The target is a bacterial aminoglycoside N(3)-acetyltransferase, a member of an enzyme family that inactivates aminoglycoside antibiotics. Its site combines a largely hydrophobic helical face, edged by polar and basic side chains, with neighboring loops that carry aromatic and basic residues. The binder is a 73-residue miniprotein that meets this surface with two helices and the acidic loop between them. All structures and changes in binding described here come from computation, not from experiment.

Target sequence: MRWTMEKYIPLRDLAGCLGLKEGDKVYIASDVKRLLYSCITNQDEKDLNVFIDSLQNIVGEEGLLIFPTFNYSFCKGETFDYWKTPSKMGHLTQLALSRKDFKRTKHPIHSMTVWGRERDILCEMENKTSFGMDSPFQYMKDNHVKNLFIDVPCAHSYAFVHYVEETVGVEYRFFKDFTSNYIDQWGNSSQRTYSMYARDLEKNAVHTNFDFEKEFQEIHVMRKFTMNGVDYKIIQDMGKTFPIIEKDVRYNKSRKICTYAGQED

Starting binder sequence: DDDDDEEEDEEYLKYLANVFPDLLEMVIFFLNQGSNDDDDDEFFGGSDNDTAKFFLKELFKLLEKYDEFIKSR

Modelled complex:
């Protein structure tokens, strides 16, 4: 018992300890600095392509891996380039984005890179808004997609809450259009307009809360564990979280996910 | 014993020789990725600058341990 709590898990075996299975569809948010540190200090492999390969083997060709590759440079008037615009969502996501077996979705602000079954469905979506009814997040709601959190808090990483906000319509956000140059996967350049459900700066919305984790664990929608000093959380089915979060957003002024000016006490 | 101490010292120096370059590589790698992001805290996945700072801190801790080791001689 004591030695099992002290045992280092090699990088090549780490994905196998996540409790994922063949056919699983997984959205992955991550901060890998402590994961990389653990690899280095244990003199292990530190190329995280080993971890991505392991994930692919576990979920298999019938599964799906989704990594967020968000980048807000399009909002600033910069060109979105399908091949060159980097991910701002951490090292693991940039690594996945650089792989030839992954394909990027079209929305230039809230893009993601995708591998596996139904990759092309996600990558062919032409959603104007980031989290709308025609977005990859609608797919995630309807298709039993899991959310893996590697060493990140849900408050800043569970992007699905923004799908709920768009669905309900909240007083602290508004739709804002952005028009910038867009270079597609074939090198064709054009001006495109995309939308974001942007925070109203006068409302000063701050998303520092995620007061659902205890409830999600009690109903077996979330599990938490630690490996090699790295903290993991898994939402087992993003669709099952929708009605719980919707209740808060619709009837409780989003008090479990944010604070904003004009939110009544 | 003295033999045990020399073996432990050799293993520690070998460990440092293996780990130090990898920590330094991480610092250099993440600094070279470092853009001045708009740092929208709404979606945080570990910025390259924060990651570089993390590994730099760990590198300095390792250097302090090496210095203490040398001074203990």
């Amino acid at each position: 018992m004591r030695w099992t709590m002290e045992k280092y898990i090699p990088l090549r075996d780490l994905a196998g300890c996540l409790g994922l299975k063949e056919g699983d569809k997984v959205y992955i948010a991550s901060d890998v600095k402590r994961l990389l540190y653990s690899c280095i200090t244990n003199q292990d492999e530190k190329d995280l392509n080993v971890f991505i390969d392991s994930l692919q083997n576990i979920v298999g060709e019938e599964g799906l891996l989704i990594f967020p590759t968000f980048n807000y440079s399009f909002c600033k008037g910069e060109t979105f380039d399908y091949w060159k615009t980097p991910s701002k969502m951490g090292h693991l996501t940039q690594l996945a984005l650089s792989r030839k077996d992954f394909k990027r979705t079209k929305h230039p602000i809230h893009s993601m890179t995708v591998w596996g079954r139904e990759r092309d469905i996600l990558c062919e979506m032409e959603n104007k808004t980031s989290f709308g009814m025609d977005s990859p997040f609608q797919y995630m709601k309807d298709n039993h997609v899991k959310n893996l959190f590697i060493d990140v808090p849900c408050a800043h990483s569970y992007a699905f809450v923004h799908y709920v906000e768009e669905t309900v319509g909240v007083e602290y956000r508004f739709f804002k259009d952005f028009t910038s140059n867009y270079i597609d996967q074939w090198g064709n350049s054009s001006q495109r307009t995309y939308s974001m459900y942007a925070r109203d700066l006068e409302k000063n919305a701050v998303h520092t809360n995620f007061d659902f984790e205890k409830e999600f664990q009690e109903i077996h929608v979330m599990r938490k564990f630690t490996m090699n000093g790295v903290d993991y959380k898994i939402i087992q089915d993003m669709g099952k979280t929708f009605p719980i979060i919707e209740k808060d957003v619709r009837y409780n002024k989003s008090r479990k996910i944010c604070t904003y000016a004009g939110q009544e006490d | 014993d003295d033999d045990d101490d020399e073996e432990e010292d050799e293993e520690y120096l070998k460990y440092l020789a293996n780990v130090f370059p990898d920590l330094l590589e991480m610092v250099i790698f993440f600094l070279n990725q470092g853009s001045n992001d708009d740092d929208d805290d709404e979606f945080f996945g570990g910025s390259d600058n924060d990651t570089a700072k993390f590994f730099l801190k760990e590198l300095f801790k390792l250097l302090e341990k090496y210095d203490e080791f040398i001074k203990s001689r």

Each step mutates the parent sequence, meaning the best design so far, and is compared with it. Target residues are always identified as such, and all others belong to the binder.

Step 1, F54W, leaves predicted binding essentially unchanged. In helix 2, either ring lies against target K33, R34 and Y37. V19 gains contact with target T41, while E58 loses its hydrogen bond to target Y37. The larger ring seems to fit without adding much, and F54 stays.

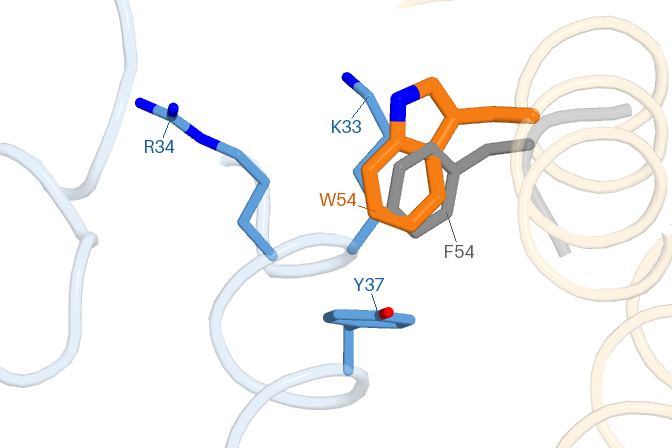
F54W beside target K33, R34 and Y37, with the old side chain in gray, the new one in orange and target residues in blue. Here and below, any dashes link polar atoms that lie close in one sampled model; the text follows the consensus of the predictions, so the two can differ.

Step 2, D41Q, is computed to be neutral. This loop position trades a backbone hydrogen bond to target H156 for packing against target Y72. The two may offset each other, and the mutation is not kept.

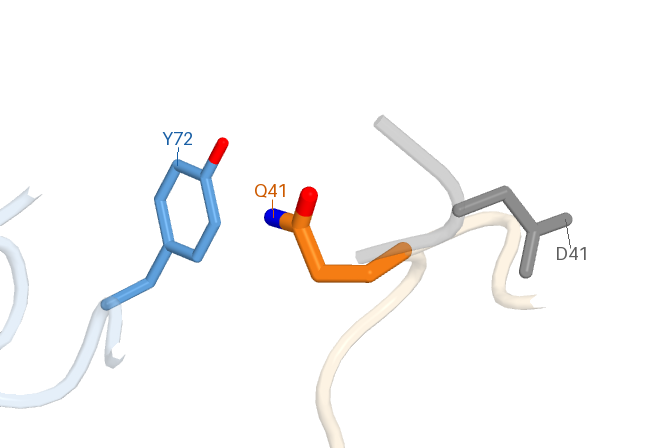
D41Q near target Y72, with the old binder superimposed on the new pose.

In step 3, Y15W, predicted binding is stronger. Like tyrosine, tryptophan in helix 1 hydrogen-bonds to the backbone of target T41 and rests on target T41 and Q43. Nearby, V19 now contacts target I40 and T41. The indole preserves a hydrogen-bond donor while offering more nonpolar surface, which may seat the helix more snugly. W15 enters the parent sequence.

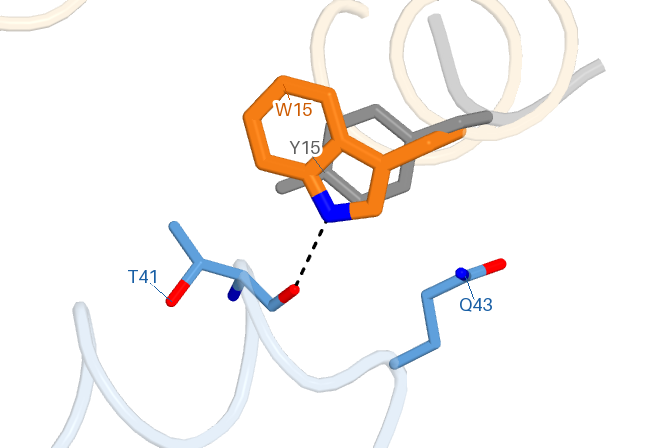
Y15W with target T41 and Q43.

Step 4, F30M/E58L, is computed to be strongly unfavorable. In the parent sequence, F30 in helix 1 lies against target L36 and H91, and E58 in helix 2 hydrogen-bonds to target Y37. The mutant cannot be placed reliably on the target, so its contacts are unknown. Loss of the ring, the carboxylate or both could be responsible, and the pair is discarded.

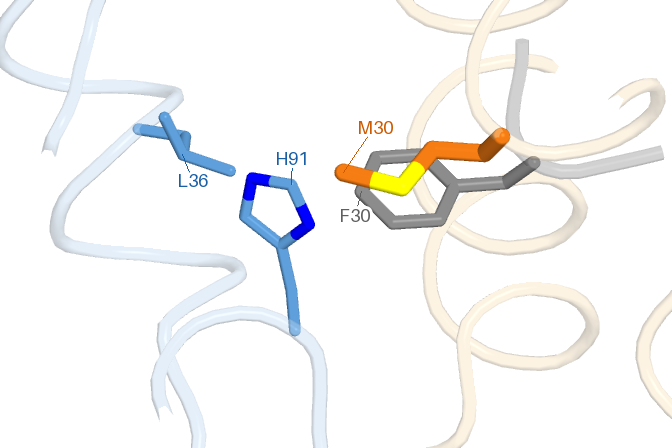
F30M with target L36 and H91.

With L23G/E42M in step 5, predicted binding is weaker. L23 in helix 1 covers target Y37 and I40, whereas glycine hardly reaches the latter and tends to destabilize helices. In the loop, methionine gives up the salt bridges from E42 to target R173 and R199 and only grazes target Y72 and H156. The bridge from E25 to target K46 also disappears. Either mutation could explain the decline, and neither is kept.

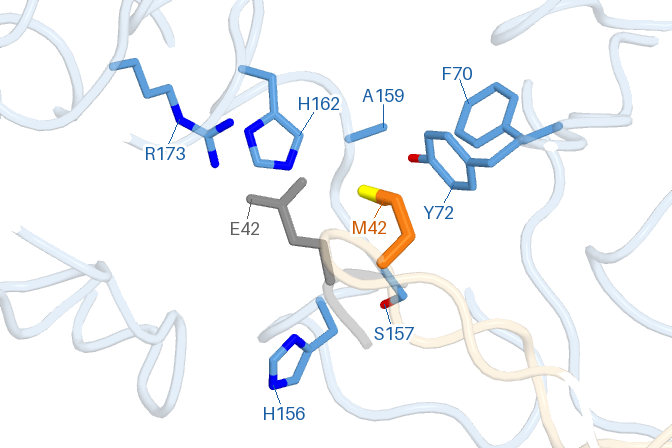
E42M among target residues including Y72, H156 and R173.

Step 6, W15Y/F43P, is computed to be unfavorable. Y15 retains the contacts of tryptophan, but V19 loses its packing on target I40 and T41. In the loop, F43 fills a pocket formed by target F70, Y72, M89, A159 and H162, while proline merely brushes target K88 and M89. Because the pair also reverses step 3, the cost of proline itself is unclear. The parent sequence stands.

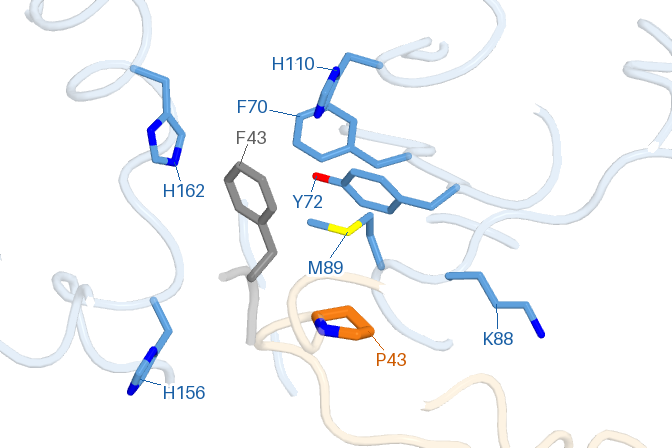
F43P among target residues including F70, Y72, K88 and M89.

Step 7, D3E/K57E, makes no appreciable difference to predicted binding. Neither position 3 in helix 1 nor position 57 in helix 2 engages the target consistently before or after, which probably explains why even a charge reversal is tolerated. Neither mutation is adopted.

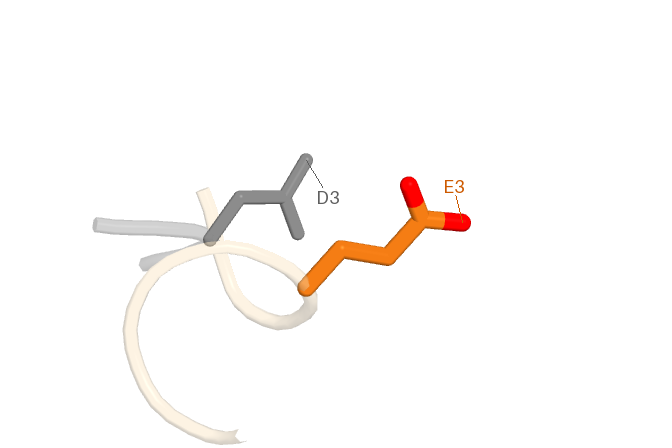
D3E, with no target residue near enough to be shown.

For step 8, N36Q/E42D, the computed effect is neutral. In the loop, Q36 loosens the contact that N36 makes with target K88. The shorter D42 loses the salt bridge to target R173 but keeps that to target R199 and adds a backbone hydrogen bond to target H156. Retaining the negative charge may be sufficient here. The parent sequence is unchanged.

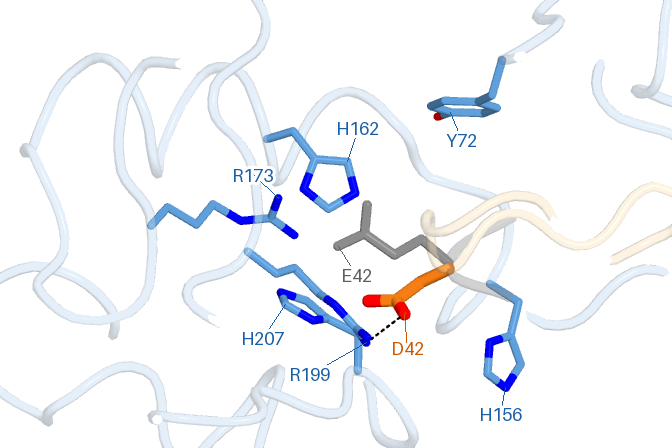
E42D with nearby target residues including H156, R173 and R199.

After D41L/F44L in step 9, predicted binding is about the same. D41 has no persistent contact in the current parent sequence, and L41 reaches target Y72 and K88. L44 exchanges the packing of F44 on target D31, V152 and P153 for contact with target H156, whose backbone it still hydrogen-bonds. Gains and losses along the loop may cancel, and the pair is set aside.

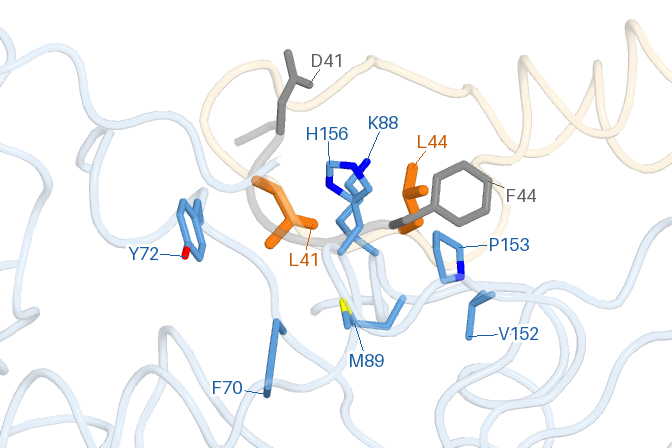
F44L and D41L among target residues including Y72, K88, V152 and H156.

Step 10, E25K/F44Y, is also computed to be neutral. Lysine in helix 1 removes the salt bridge to target K46, while the tyrosine in the loop adds hydrogen bonds to target D31 and K33. These effects may balance, or both may be small because water competes for such polar groups. Neither mutation is retained.

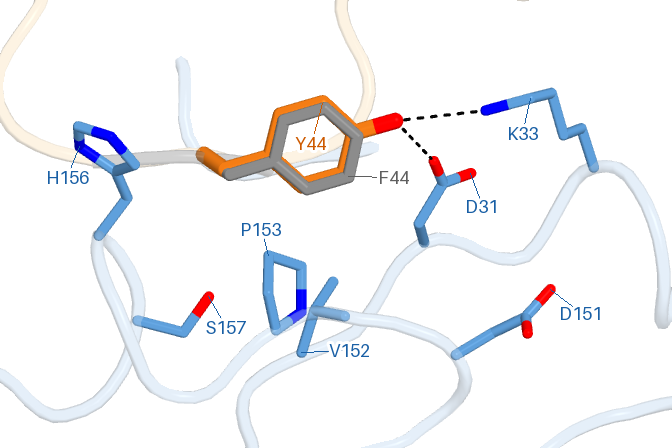
F44Y with target residues including D31, K33, V152 and H156.

In step 11, L31A, predicted binding holds level. Unlike its neighbor F30, this helix 1 residue makes no lasting target contact with either side chain, so its bulk appears unnecessary for the interface. L31 remains.

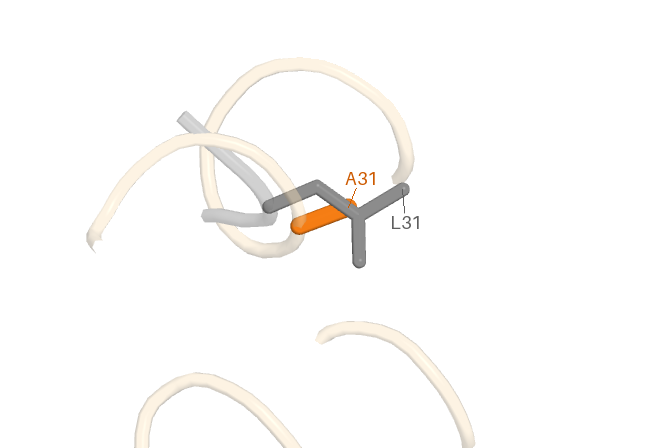
L31A, with no target residue within drawing distance.

Step 12, N18L/D22Q, has little computed effect. In helix 1, L18 loses the hydrogen bond to target Q43 and scarcely meets that residue. Q22 still lies on target I40 and replaces the salt bridge to target K46 with a hydrogen bond. These polar contacts seem adaptable, but the pair is not carried forward.

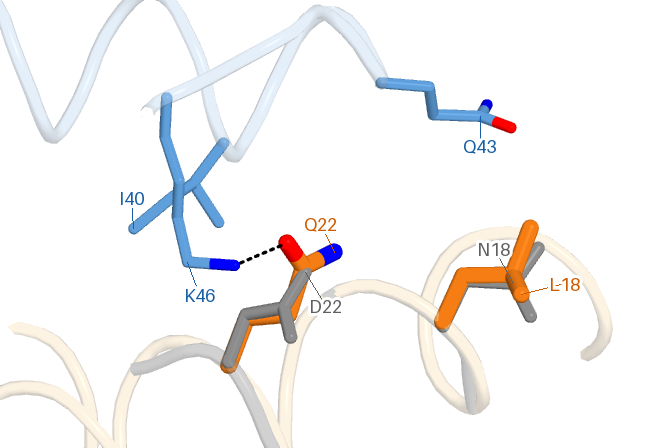
D22Q and N18L with target I40, Q43 and K46.

With F30E/E58R in step 13, predicted binding is much weaker. E30 hydrogen-bonds to target H91 but no longer covers target L36, and R58 touches target Y37 without the former hydrogen bond. M26 also loses contact with target I40 and K46, as does F55 with target K33. A charge in place of a ring on a hydrophobic patch is plausibly costly, although the reversal at position 58 may contribute. Both are rejected.

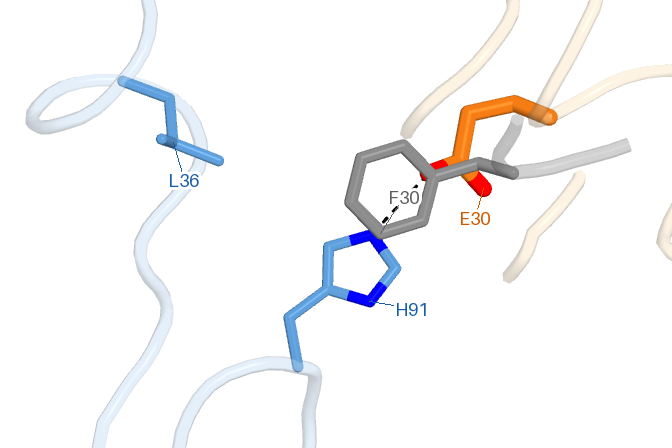
F30E with target L36 and H91.

Step 14, F43P/G46I, is computed to be favorable. Where G46 only skims the surface, I46 packs against target D31, M89 and G90 and forms a backbone-to-backbone hydrogen bond with target K88. The binder shifts: P43 rests on target Y72, and F44 moves into the pocket that F43 vacates. E42 leaves the target arginines for target Y72 and K88. The contrast with step 6 suggests that isoleucine supplies a new hydrophobic anchor, but it is never tested alone, and proline may help shape the loop. Both mutations join the parent sequence.

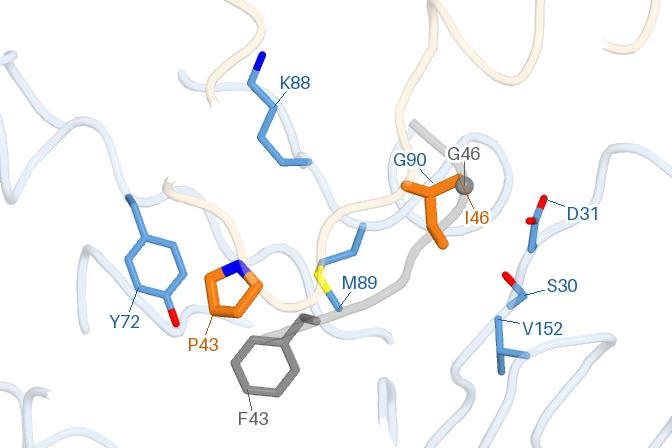
F43P and G46I among target residues including D31, Y72, K88, M89 and G90.

Step 15, F44G, leaves predicted binding roughly where it is. The ring's contacts with target F70, M89, S157, A159 and H162 vanish, and glycine forms a backbone hydrogen bond with target H156. E42 and P43 both gain contact with target F70, so local rearrangement may compensate for the missing ring. F44 is retained.

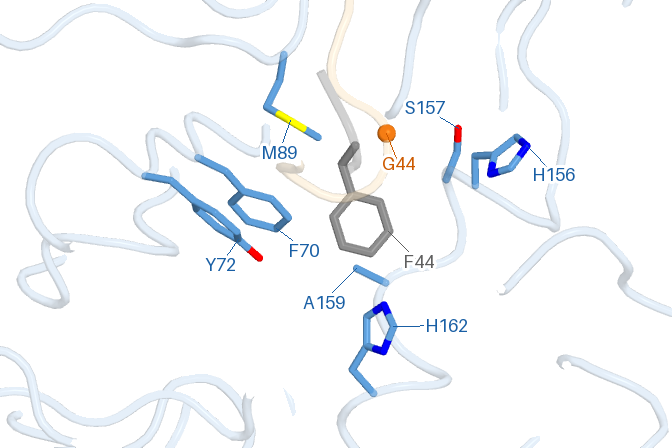
F44G with target residues including F70, M89, H156 and H162.

In step 16, E42A/E58D, predicted binding is far weaker. A42 keeps contact with target Y72 but loses target K88. D58 still touches target Y37 but, being a methylene shorter, apparently cannot reach to hydrogen-bond. These modest changes do not readily explain so large a loss. The pair is dropped.

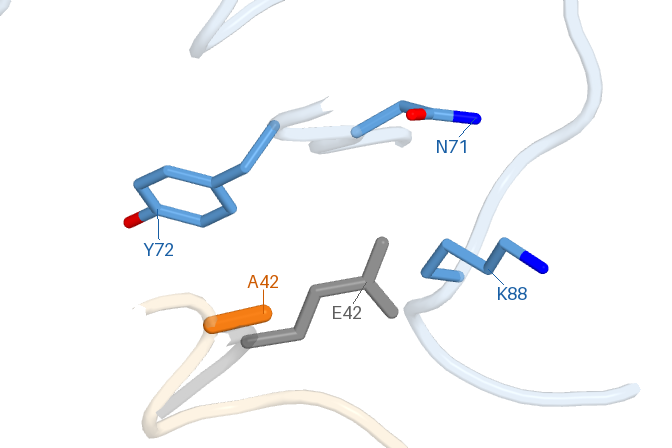
E42A with target N71, Y72 and K88.

Step 17, E42S/F55V, is computed to be highly unfavorable. Serine likewise keeps target Y72 and loses target K88. In helix 2, F55 spans target K33, L36 and Y37, whereas valine makes no stable contact, and the binder shifts. A small, branched residue probably suits neither this patch nor the helix, but its effect cannot be separated from that of S42. Neither is kept.

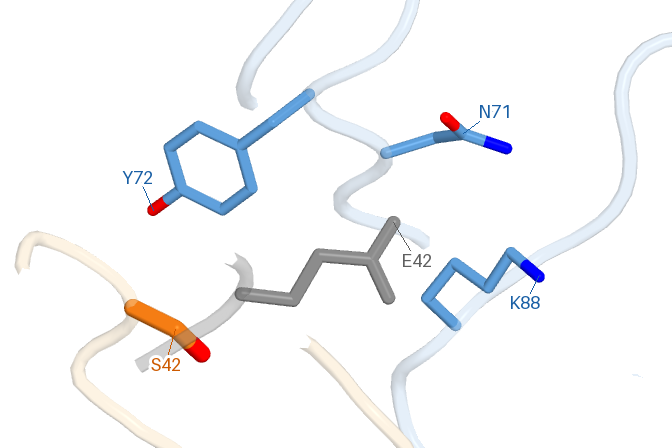
E42S with target N71, Y72 and K88.

The best design overall is that of step 14, which carries Y15W/F43P/G46I and has stronger predicted binding than the starting binder.

Final binder sequence: DDDDDEEEDEEYLKWLANVFPDLLEMVIFFLNQGSNDDDDDEPFGISDNDTAKFFLKELFKLLEKYDEFIKSR

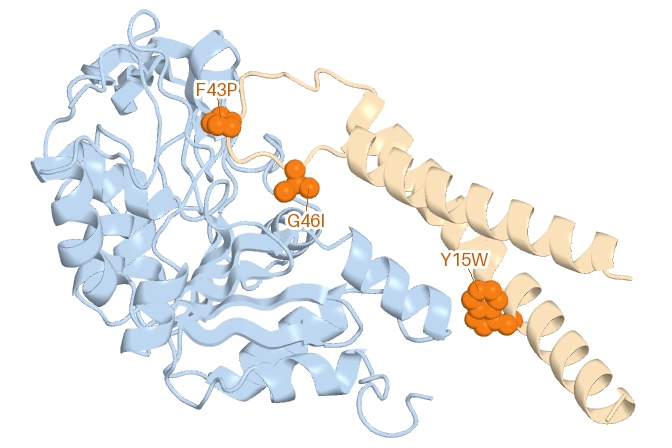
The final complex, with the target in pale blue, the binder in pale orange and side chains that differ from the start as orange spheres.

The predictions favor a binder that covers target L36, Y37, I40 and T41 with large hydrophobic side chains. Tryptophan is preferred to tyrosine at position 15, and V19, L23, M26, F30, F54 and F55 complete this face, with E58 hydrogen-bonding to target Y37. In the loop, they favor P43 together with I46, which places an aliphatic side chain on target M89 and G90, E42 on target Y72 and K88, and F44 in the pocket by target F70. Positions 18, 22, 25, 41, 44 and 54 tolerate the substitutions tried, as do the tested positions away from the interface. The changes to avoid, all inferred from paired mutations, are removing the rings at 30 or 55, reducing L23 to glycine, replacing E58, and putting an uncharged residue at 42.